How does an antibody grip a patch where greasy and polar chemistry sit side by side? The site on this target, a PASTA domain-containing protein from Streptomyces, is made largely of loops that mix aromatic and aliphatic side chains with histidine, basic residues and backbone groups. A binder has to cover the nonpolar parts without burying polar atoms that lack a partner.

Target sequence: MMKRILTTSFLVLSCLVPAAPAQADGPERMPQVAGQGLVAAYRALNFDTSVQLRDGRGAGRHVLWPASWKVCSQSPEAAAPLQGRHATLTVVKTHEACPA

Starting antibody Fv: VH: EVQLVESGGGLVKPGGSLRLSCAASGFTFSNYVMHWVRQTPEKRLEWVATIGTGGSEKYFPDSVKGRFTISRDNAKNSLYLQMNSLRAEDTAVYYCAREASGSWYKLPVGMDVWGQGTTVTVSS VL: DIVMTQTPLSLSVTPGQPASISCKSSQRLTSSKDIAFLNWYLQKPGQSPQLLIYYLSKRASGVPDRFSGSGSGTDFTLKISRVEAEDVGVYYCMQEFQEPLTFGGGTKVEIK

In silico complex, binder last:
């Protein structure tokens, strides 16, 4: 499995892969993104691929076309440090009510 | 090694049906959104179908909606495309492709793993 | 549907020289000047497409830094700073901003 993609540095330090996508260039502190469209929120997070999404309707839906979604809540709160953490956004489609 | 292998292509008359399979290995198949993309003889790439990780979310462009069905069997690491009412314009190489994000709770990144493709020819 | 239009249709490049490929969308892919849900793929001769660039400008794993993506609004560019023999093939842009997913028509890059 590992040799096709990890031609450099795979498992040299027990499966550590330098520059894994989780080390994205996200902001140092959590921006205020609750209440915004998902595209604007993701832009404020520098398109960090470690950002996690939760379906605010609880249906396990995937965000396949981000233009159709909005942010209901965020973790951590705005201004909280993001170093070593992943931002999590609770999202619904733009025409849906956010959960209470 | 992460791998996708398509099969089931062949020659079919207009109006016929064909079922494509895609065997996945080397990754946790059930965690990934999967796509079918076809390449026409003119070398254009066209999206054909997308299926969510649990198999209940399914999406199609208007050109195949109502004629094609996508499904998956997570226990068998397999993805399927059922093509009905085939037309000459469905002639293409069909690829299965994995959405790069490693779980259903992330934004899409792009299609990072593609199979080798299977050829479907619809001709009288 | 968002139509993705690529130019040129083909490009012959002397090895070591730069190459530039344009992709234009029929609609804005974001309000941001520096980020879009726009991907670039390369299909080398006899191979399946492979992801090169995602989110406008981020290189996929293993992609050399001579590849760079840029653009804003509706106008996007893939640049190869120094074309090598292994870079030959057909390049496609794709938008993953809204349904349906759509690809550009492709740009064939070859060595002269």
């Amino acid at each position: 499995m590992m040799k096709r993609i990890l031609t450099t540095s795979f498992l040299v330090l027990s499966c550590l892969v330098p520059a894994a996508p989780a080390q994205a260039d996200g902001p140092e502190r959590m921006p205020q993104v609750a209440g915004q469209g998902l595209v604007a929120a993701y832009r404020a997070l520098n398109f960090d691929t470690s950002v996690q999404l939760r379906d605010g309707r609880g249906a396990g839906r995937h965000v396949l076309w981000p233009a159709s979604w909005k942010v209901c809540s965020q973790s951590p709160e705005a201004a909280a440090p993001l170093q070593g953490r992943h931002a999590t956004l609770t999202v619904v489609k733009t025409h849906e009510a956010c959960p209470a | 090694e992460v791998q996708l292998v398509e099969s089931g292509g062949g020659l079919v008359k207009p109006g016929g049906s064909l079922r494509l399979s895609c065997a996945a290995s080397g990754f946790t198949f059930s965690n990934y959104v999967m796509h079918w993309v076809r390449q026409t003889p003119e070398k254009r790439l066209e999206w054909v179908a997308t299926i969510g990780t649990g198999g209940s979310e399914k999406y199609f462009p208007d050109s195949v909606k109502g004629r094609f069905t996508i499904s998956r069997d997570n226990a068998k690491n397999s993805l399927y495309l059922q093509m009905n009412s085939l037309r000459a314009e469905d002639t293409a190489v069909y690829y299965c492709a994995r959405e790069a994000s490693g779980s259903w709770y992330k934004l899409p990144v792009g299609m990072d793993v593609w199979g080798q493709g299977t050829t479907v020819t619809v001709s009288s | 549907d968002i139509v993705m239009t690529q130019t040129p249709l083909s490009l012959s490049v002397t090895p070591g020289q730069p190459a530039s490929i344009s992709c234009k969308s029929s609609q804005r892919l974001t309000s941001s000047k520096d980020i879009a849900f726009l991907n670039w793929y390369l299909q080398k001769p006899g191979q399946s497409p492979q992801l090169l660039i995602y989110y406008l400008s981020k290189r996929a794993s293993g992609v050399p830094d001579r590849f760079s993506g840029s653009g804003s609004g509706t106008d996007f560019t893939l640049k190869i700073s120094r074309v090598e023999a292994e870079d030959v093939g057909v390049y496609y842009c794709m938008q993953e901003f809204q349904e349906p997913l759509t690809f550009g028509g492709g740009t064939k890059v070859e060595i002269k």

Every structure and outcome here is a computer prediction, and nothing is measured in a laboratory. Binder residues carry the label VH or VL, and unlabelled residues belong to the target. Numbering runs sequentially along each chain, without a standard antibody scheme. Each mutant is built on the best design so far and compared with it.

Q: What happens with VH Y59M in CDR-H2 and VH K106W in CDR-H3?

A: Predicted binding is weaker, so the starting design stays. VH Tyr59 originally rests against Leu64 and Trp65, while VH Lys106 only grazes Thr49, Val51, Leu53 and Val63. Losing one ring or accommodating another could be costly, but the mutant cannot be placed reliably on the target, so its contacts offer no explanation.

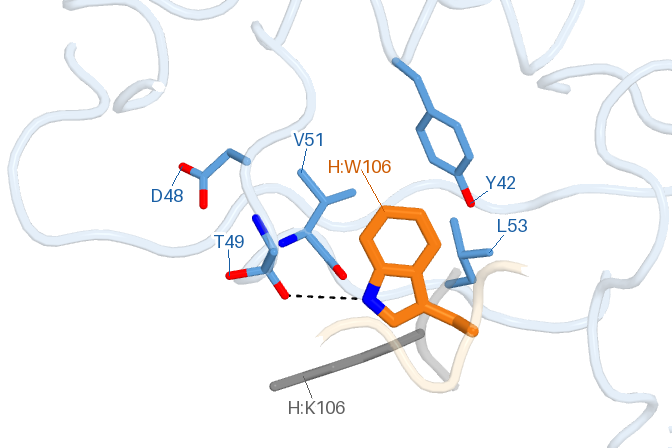
VH K106W beside target Tyr42, Thr49, Val51 and Leu53, with the old side chain gray, the new one orange and the target blue. Here and below, any dashes link polar atoms that lie close in one sampled model; the text goes by what most predictions agree on, which may be fewer bonds.

Q: How does a mutant with VH V33A in CDR-H1 and VL K58R in CDR-L2 fare?

A: Predicted binding is about the same, and neither mutation is kept. VH Ala33 retains His62 but no longer reaches Leu64. VL Arg58 hydrogen-bonds to the backbone of Asn46 and Phe47, where lysine merely brushed Phe47. The binder also shifts and VH Glu57 lets go of His62, so gains and losses may cancel.

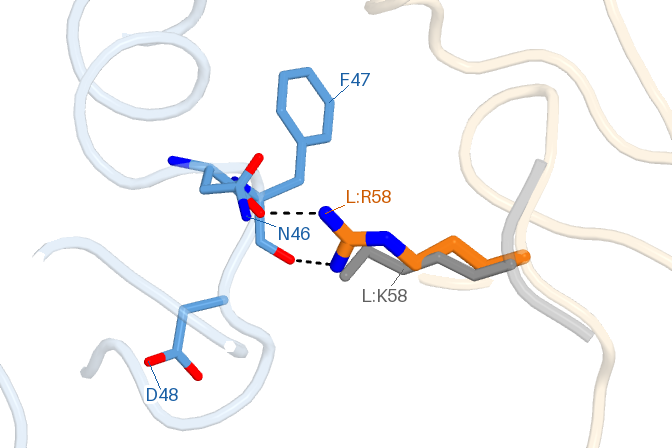
VL K58R with target Asn46, Phe47 and Asp48.

Q: What is the effect of VH T53Y in CDR-H2 with VL Q98V in CDR-L3?

A: This is a comparable predicted binder, and it is set aside. VH Tyr53 lies against His62 but lacks the hydrogen bond that threonine makes to it. VL Val98, like the glutamine, only skims Trp65, and now Ala67 too, so it probably buries little extra surface.

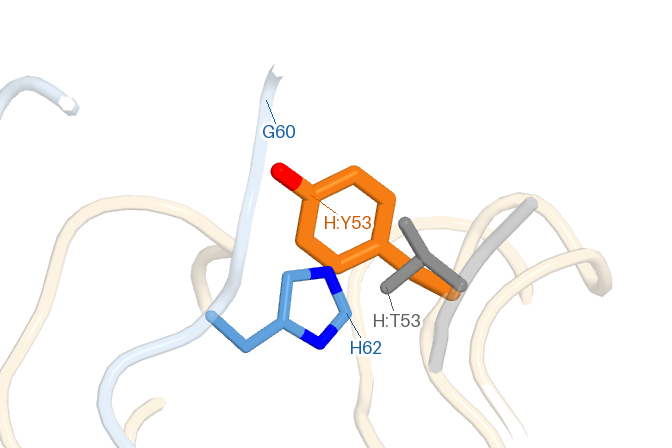
VH T53Y with target Gly60 and His62.

Q: What follows from VH G52N and VH E57D, both in CDR-H2?

A: Predicted binding hardly changes, so neither is retained. In a shifted pose, the shorter VH Asp57 gives up the hydrogen bonds to His62 and forms a salt bridge with Lys93, which also bonds to VH Tyr59. VH Asn52 stays marginal, near Arg61. One polar arrangement seems to replace another of similar worth.

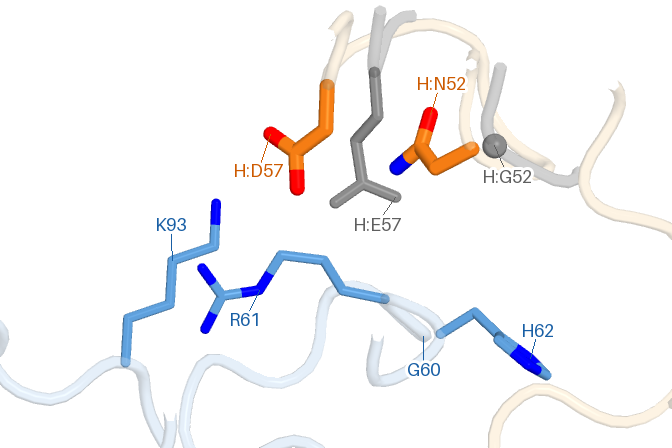
VH E57D and G52N with target Gly60, Arg61, His62 and Lys93.

Q: What does VH P108L in CDR-H3 do together with VL Q98S and VL L101T in CDR-L3?

A: The combination is predicted to strengthen binding greatly and becomes the best design so far. VL Thr101 hydrogen-bonds to Trp65, which the leucine scarcely reached. VH Leu108 sits against Leu64 as proline did, VL Ser98 remains peripheral, and VH Val33 loses Leu64. Giving Trp65 a polar partner is a plausible source of the gain, though no mutation is tested alone.

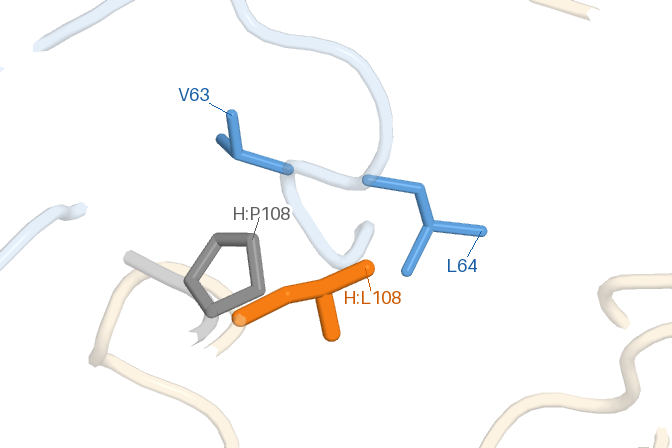
VH P108L with target Val63 and Leu64.

Q: How do VH G52S, VL I35V in CDR-L1 and VL E96I in CDR-L3 affect the complex?

A: Its predicted stability is essentially unchanged, and they are dropped. VH Ser52 settles against His62, and VL Val35 meets Phe47 where the isoleucine now has no lasting contact. VL Ile96 only skirts Trp65 and Pro66, much like the glutamate. VH Val33 and VH Thr53 lose their packing with His62, perhaps offsetting the additions.

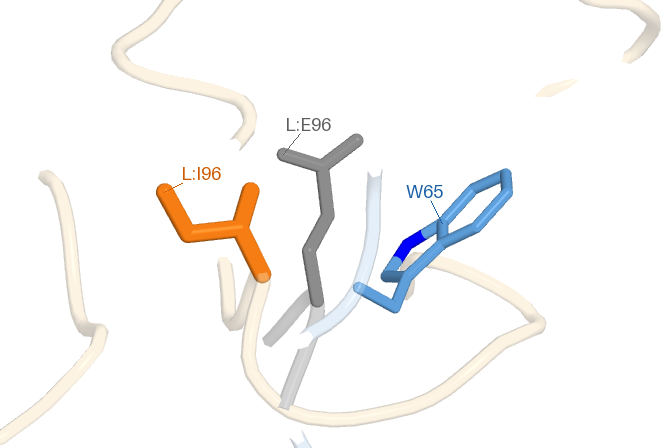
VL E96I with target Trp65.

Q: What comes of pairing VH W104P in CDR-H3 with VL I35F?

A: Predicted binding is much stronger, and both mutations carry forward. VL Phe35 lies against Phe47 and Thr49, and VL Ser32 also gains Phe47. VH Pro104 keeps tryptophan's contact with His62, although VH Thr53 loses its hydrogen bond there. A ring that reaches the aromatic Phe47 better than isoleucine could explain the result, as could a loop stiffened by proline.

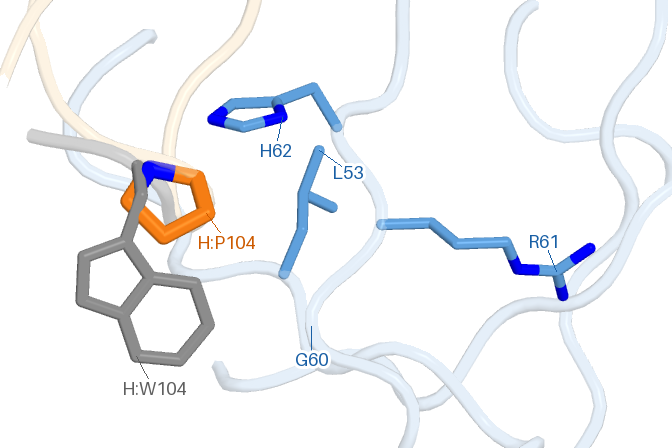
VH W104P with target Leu53, Gly60, Arg61 and His62.

Q: What if VH L108P restores the original proline, alongside VL F97L in CDR-L3?

A: The mutant is a better predicted binder and is now the best design so far. VH Pro108 contacts Val63 and Pro66 instead of Leu64, which VH Val33 regains, and VH Leu107 picks up Pro66. VL Leu97 loses Val39 but preserves the backbone hydrogen bond with Ala67. A closer fit around Pro66 may be responsible, and leucine at VH 108 is evidently dispensable here.

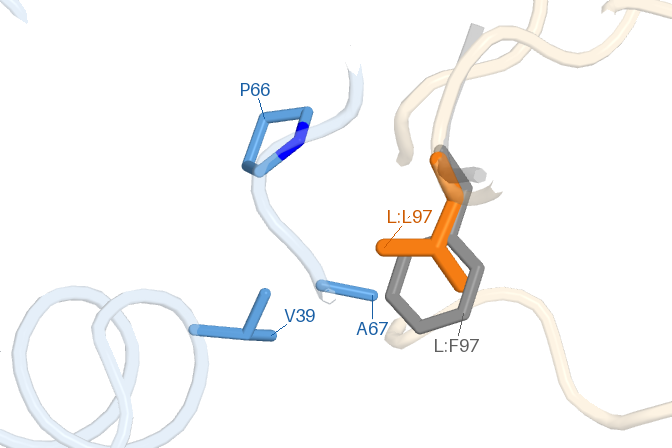
VL F97L with target Val39, Pro66 and Ala67.

Q: How does the design respond to the reversion VH P104W plus VL S98R?

A: Predicted binding stays level, and neither is adopted. VH Trp104 adds Gly60 to the His62 contact, and VL Arg98 leans on Ala67. His62 trades a hydrogen bond with VH Ser103 for bonds with VH Thr53 and VH Glu57. Since the proline can go at little cost, VL Phe35 looks the likelier source of their joint gain.

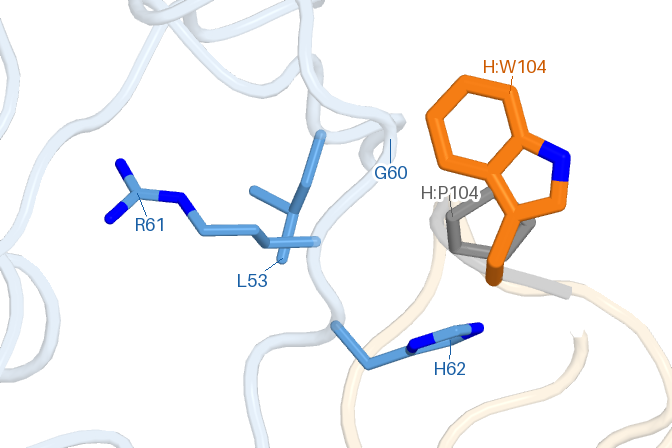
VH P104W with target Leu53, Gly60, Arg61 and His62.

Q: What is the result of VH S103N in CDR-H3 with VL F35R?

A: The pair is predicted to destabilize the complex and is discarded. VH Ser103 makes a backbone hydrogen bond to His62, whereas VH Asn103 just brushes Gln52. VL Arg35 still reaches Phe47, but a charged side chain may suit that nonpolar ring less well than phenylalanine does. Either change could account for the loss.

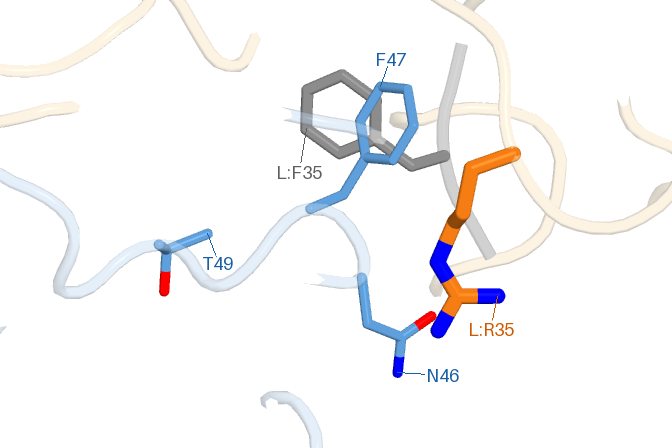
VL F35R with target Asn46, Phe47 and Thr49.

Q: Where do VH Y105I and VH L107V in CDR-H3, combined with VL F35Q, leave the design?

A: It is a far poorer predicted binder, so none is kept. VH Ile105 maintains the backbone pairing with Leu53 but leaves Arg54. VH Val107 holds Tyr42 and Leu53 while exchanging Pro66 for Leu38, and VL Gln35 sets a polar amide by Phe47. The pose moves and neighbouring CDR-H3 residues lose His62 and Pro66, suggesting that the whole loop is less well seated.

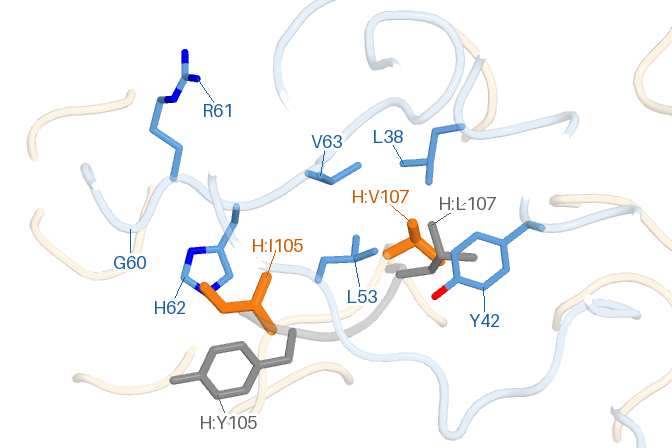
VH Y105I and L107V with target Leu38, Tyr42, Leu53, Gly60 and His62, the old binder laid onto the new pose.

Q: What happens on making VH S103T and VL T101S?

A: There is no appreciable change in predicted binding, and the best design so far stands. VH Thr103 preserves the backbone hydrogen bond to His62, and VL Ser101 still bonds to Trp65. Both swaps keep a small hydroxyl side chain, and a methyl group more or less appears unimportant.

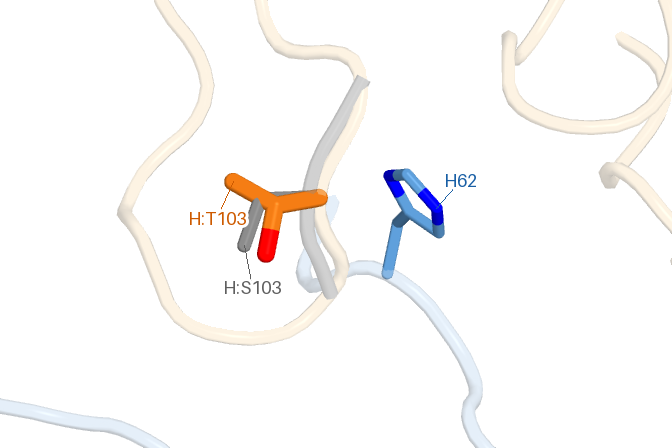
VH S103T with target His62.

Q: How does VH L107V behave when paired with VL F37I in CDR-L1?

A: Together they are predicted to weaken binding sharply, and both are rejected. VH Leu107 spans Tyr42, Leu53 and Pro66, but valine here reaches only Tyr42, plausibly leaving this hydrophobic hollow underfilled. VL Ile37 still touches Pro66, though without the flat aromatic face that often suits a proline ring. The two effects cannot be separated.

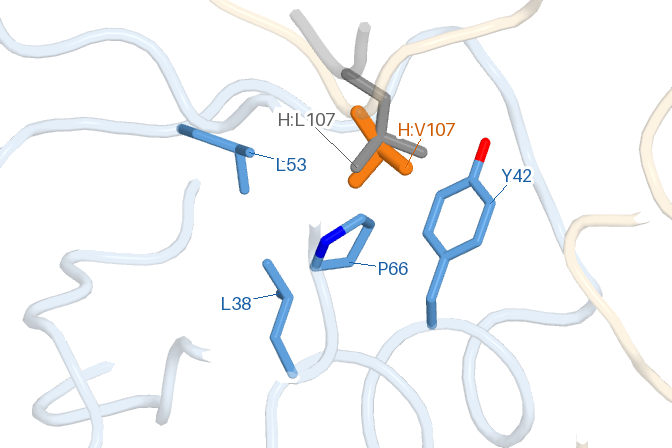
VH L107V with target Leu38, Tyr42, Leu53 and Pro66.

Q: What do VL T30G and VL S32G in CDR-L1 do along with VL S98Q?

A: They leave predicted binding much as it is and are not carried forward. VL Gly32 loosens serine's contact with Phe47, while VL Phe37 gains Val39. VL positions 30 and 98 make only glancing contacts before and after, so these rim side chains probably contribute little.

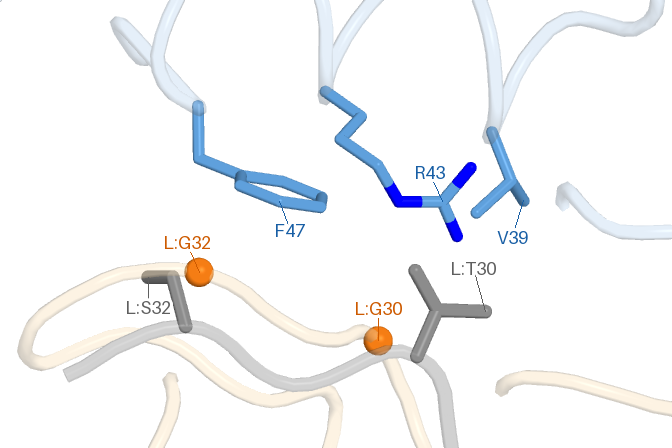
VL T30G and S32G with target Val39, Arg43 and Phe47.

Q: What is the outcome of VH Y59L with VL F37I?

A: Predicted binding is much weaker, and the mutant is set aside. VH Tyr59 covers Leu64 and Trp65 and hydrogen-bonds to Lys93, but leucine retains only Trp65. VL Ile37 again stays on Pro66. Both mutants containing it fare very badly, which casts suspicion on it, although each also alters another well-connected residue.

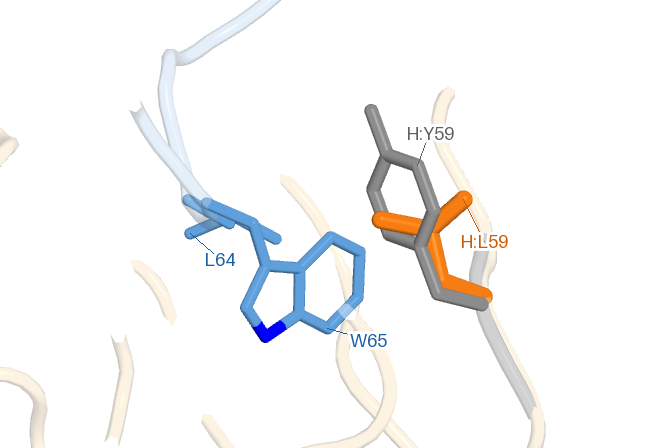
VH Y59L with target Leu64 and Trp65, the old binder overlaid on the new pose.

Q: How does the combination of VH Y59F, VH Y105Q and VL F35M compare?

A: It is a poorer predicted binder and is not kept. VH Phe59 covers Leu64 and Trp65 but has no hydroxyl for Lys93. VH Gln105 keeps the backbone bond with Leu53 and loses Arg54, while VL Met35 meets Phe47 without a ring. The binder also shifts, so the cost may be spread across several sites.

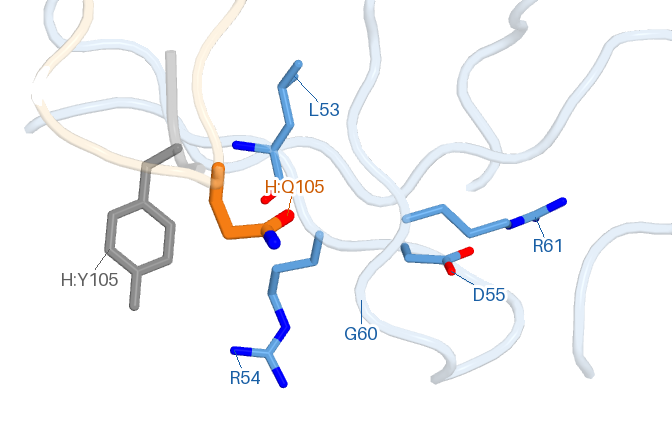
VH Y105Q with target Leu53, Arg54 and Gly60, the old binder superimposed on the new pose.

Q: What results from VH Y105F and VL T30N?

A: Predicted binding is similar, so the best design so far remains. VH Phe105 reproduces tyrosine's backbone bond with Leu53 and its contact with Arg54, implying that the hydroxyl is not needed. VL Asn30 gives up what was only a faint contact with Phe47.

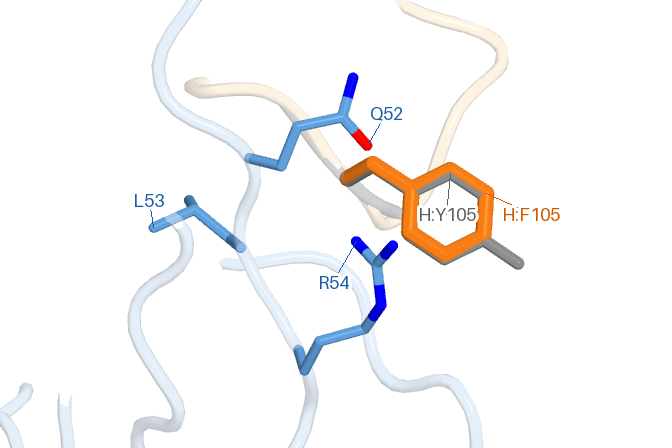
VH Y105F with target Gln52, Leu53 and Arg54.

Q: What effect do VH P104T and VL E96L have?

A: The complex is predicted to be about as stable, and neither is adopted. VH Thr104 drifts from His62, which also loses its bond with VH Ser103, while VH Tyr105 moves from Arg54 to Gly60, possibly compensating. VL Leu96 remains on the fringe of Trp65 and Pro66.

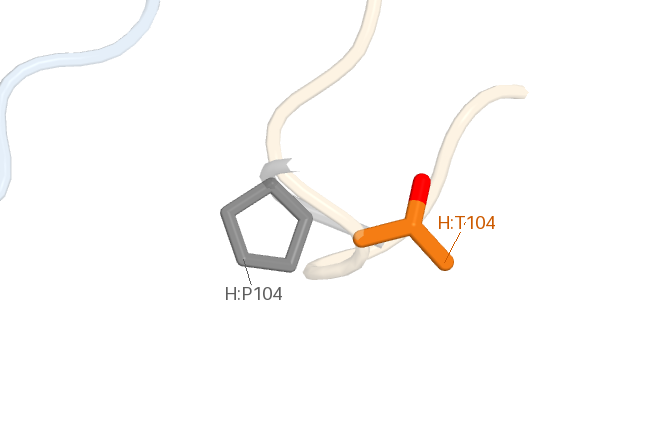
VH P104T with the old binder laid onto the new pose and no target residue near enough to draw.

The overall best design comes from the eighth mutant and is a far better predicted binder than the start. It carries VH W104P and VL I35F, F97L, Q98S and L101T, with VH 108 back at proline.

Its sequence: VH: EVQLVESGGGLVKPGGSLRLSCAASGFTFSNYVMHWVRQTPEKRLEWVATIGTGGSEKYFPDSVKGRFTISRDNAKNSLYLQMNSLRAEDTAVYYCAREASGSPYKLPVGMDVWGQGTTVTVSS VL: DIVMTQTPLSLSVTPGQPASISCKSSQRLTSSKDFAFLNWYLQKPGQSPQLLIYYLSKRASGVPDRFSGSGSGTDFTLKISRVEAEDVGVYYCMQELSEPTTFGGGTKVEIK

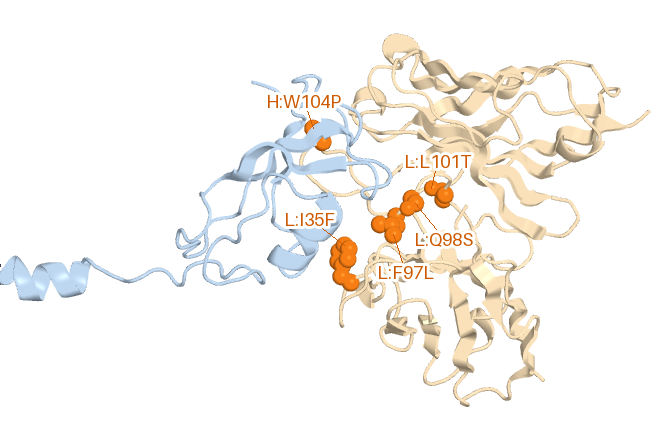
The whole final complex, with the target pale blue, the binder pale orange and side chains that differ from the start as orange spheres.

What the predictions favor, as inferred from mutations made in groups, is nonpolar coverage anchored by well-placed hydrogen bonds. They favor leucine at VH 107 among Tyr42, Leu53 and Pro66, and tyrosine at VH 59 across Leu64 and Trp65 with its hydroxyl toward Lys93. Phenylalanine suits VL 35 against Phe47 and VL 37 against Pro66, and threonine or serine at VL 101 gives Trp65 a polar partner. Backbone bonds from VH 105 to Leu53 and from VL 97 to Ala67 help hold the loops, with either tyrosine or phenylalanine serving at VH 105.

VH 52 and 104 and VL 30, 96 and 98 tolerate varied side chains. The predictions argue against shortening VH Leu107, replacing the rings at VH 59, VH 105, VL 35 or VL 37, and placing a polar or charged side chain at VL 35, even when the substitute still touches the target.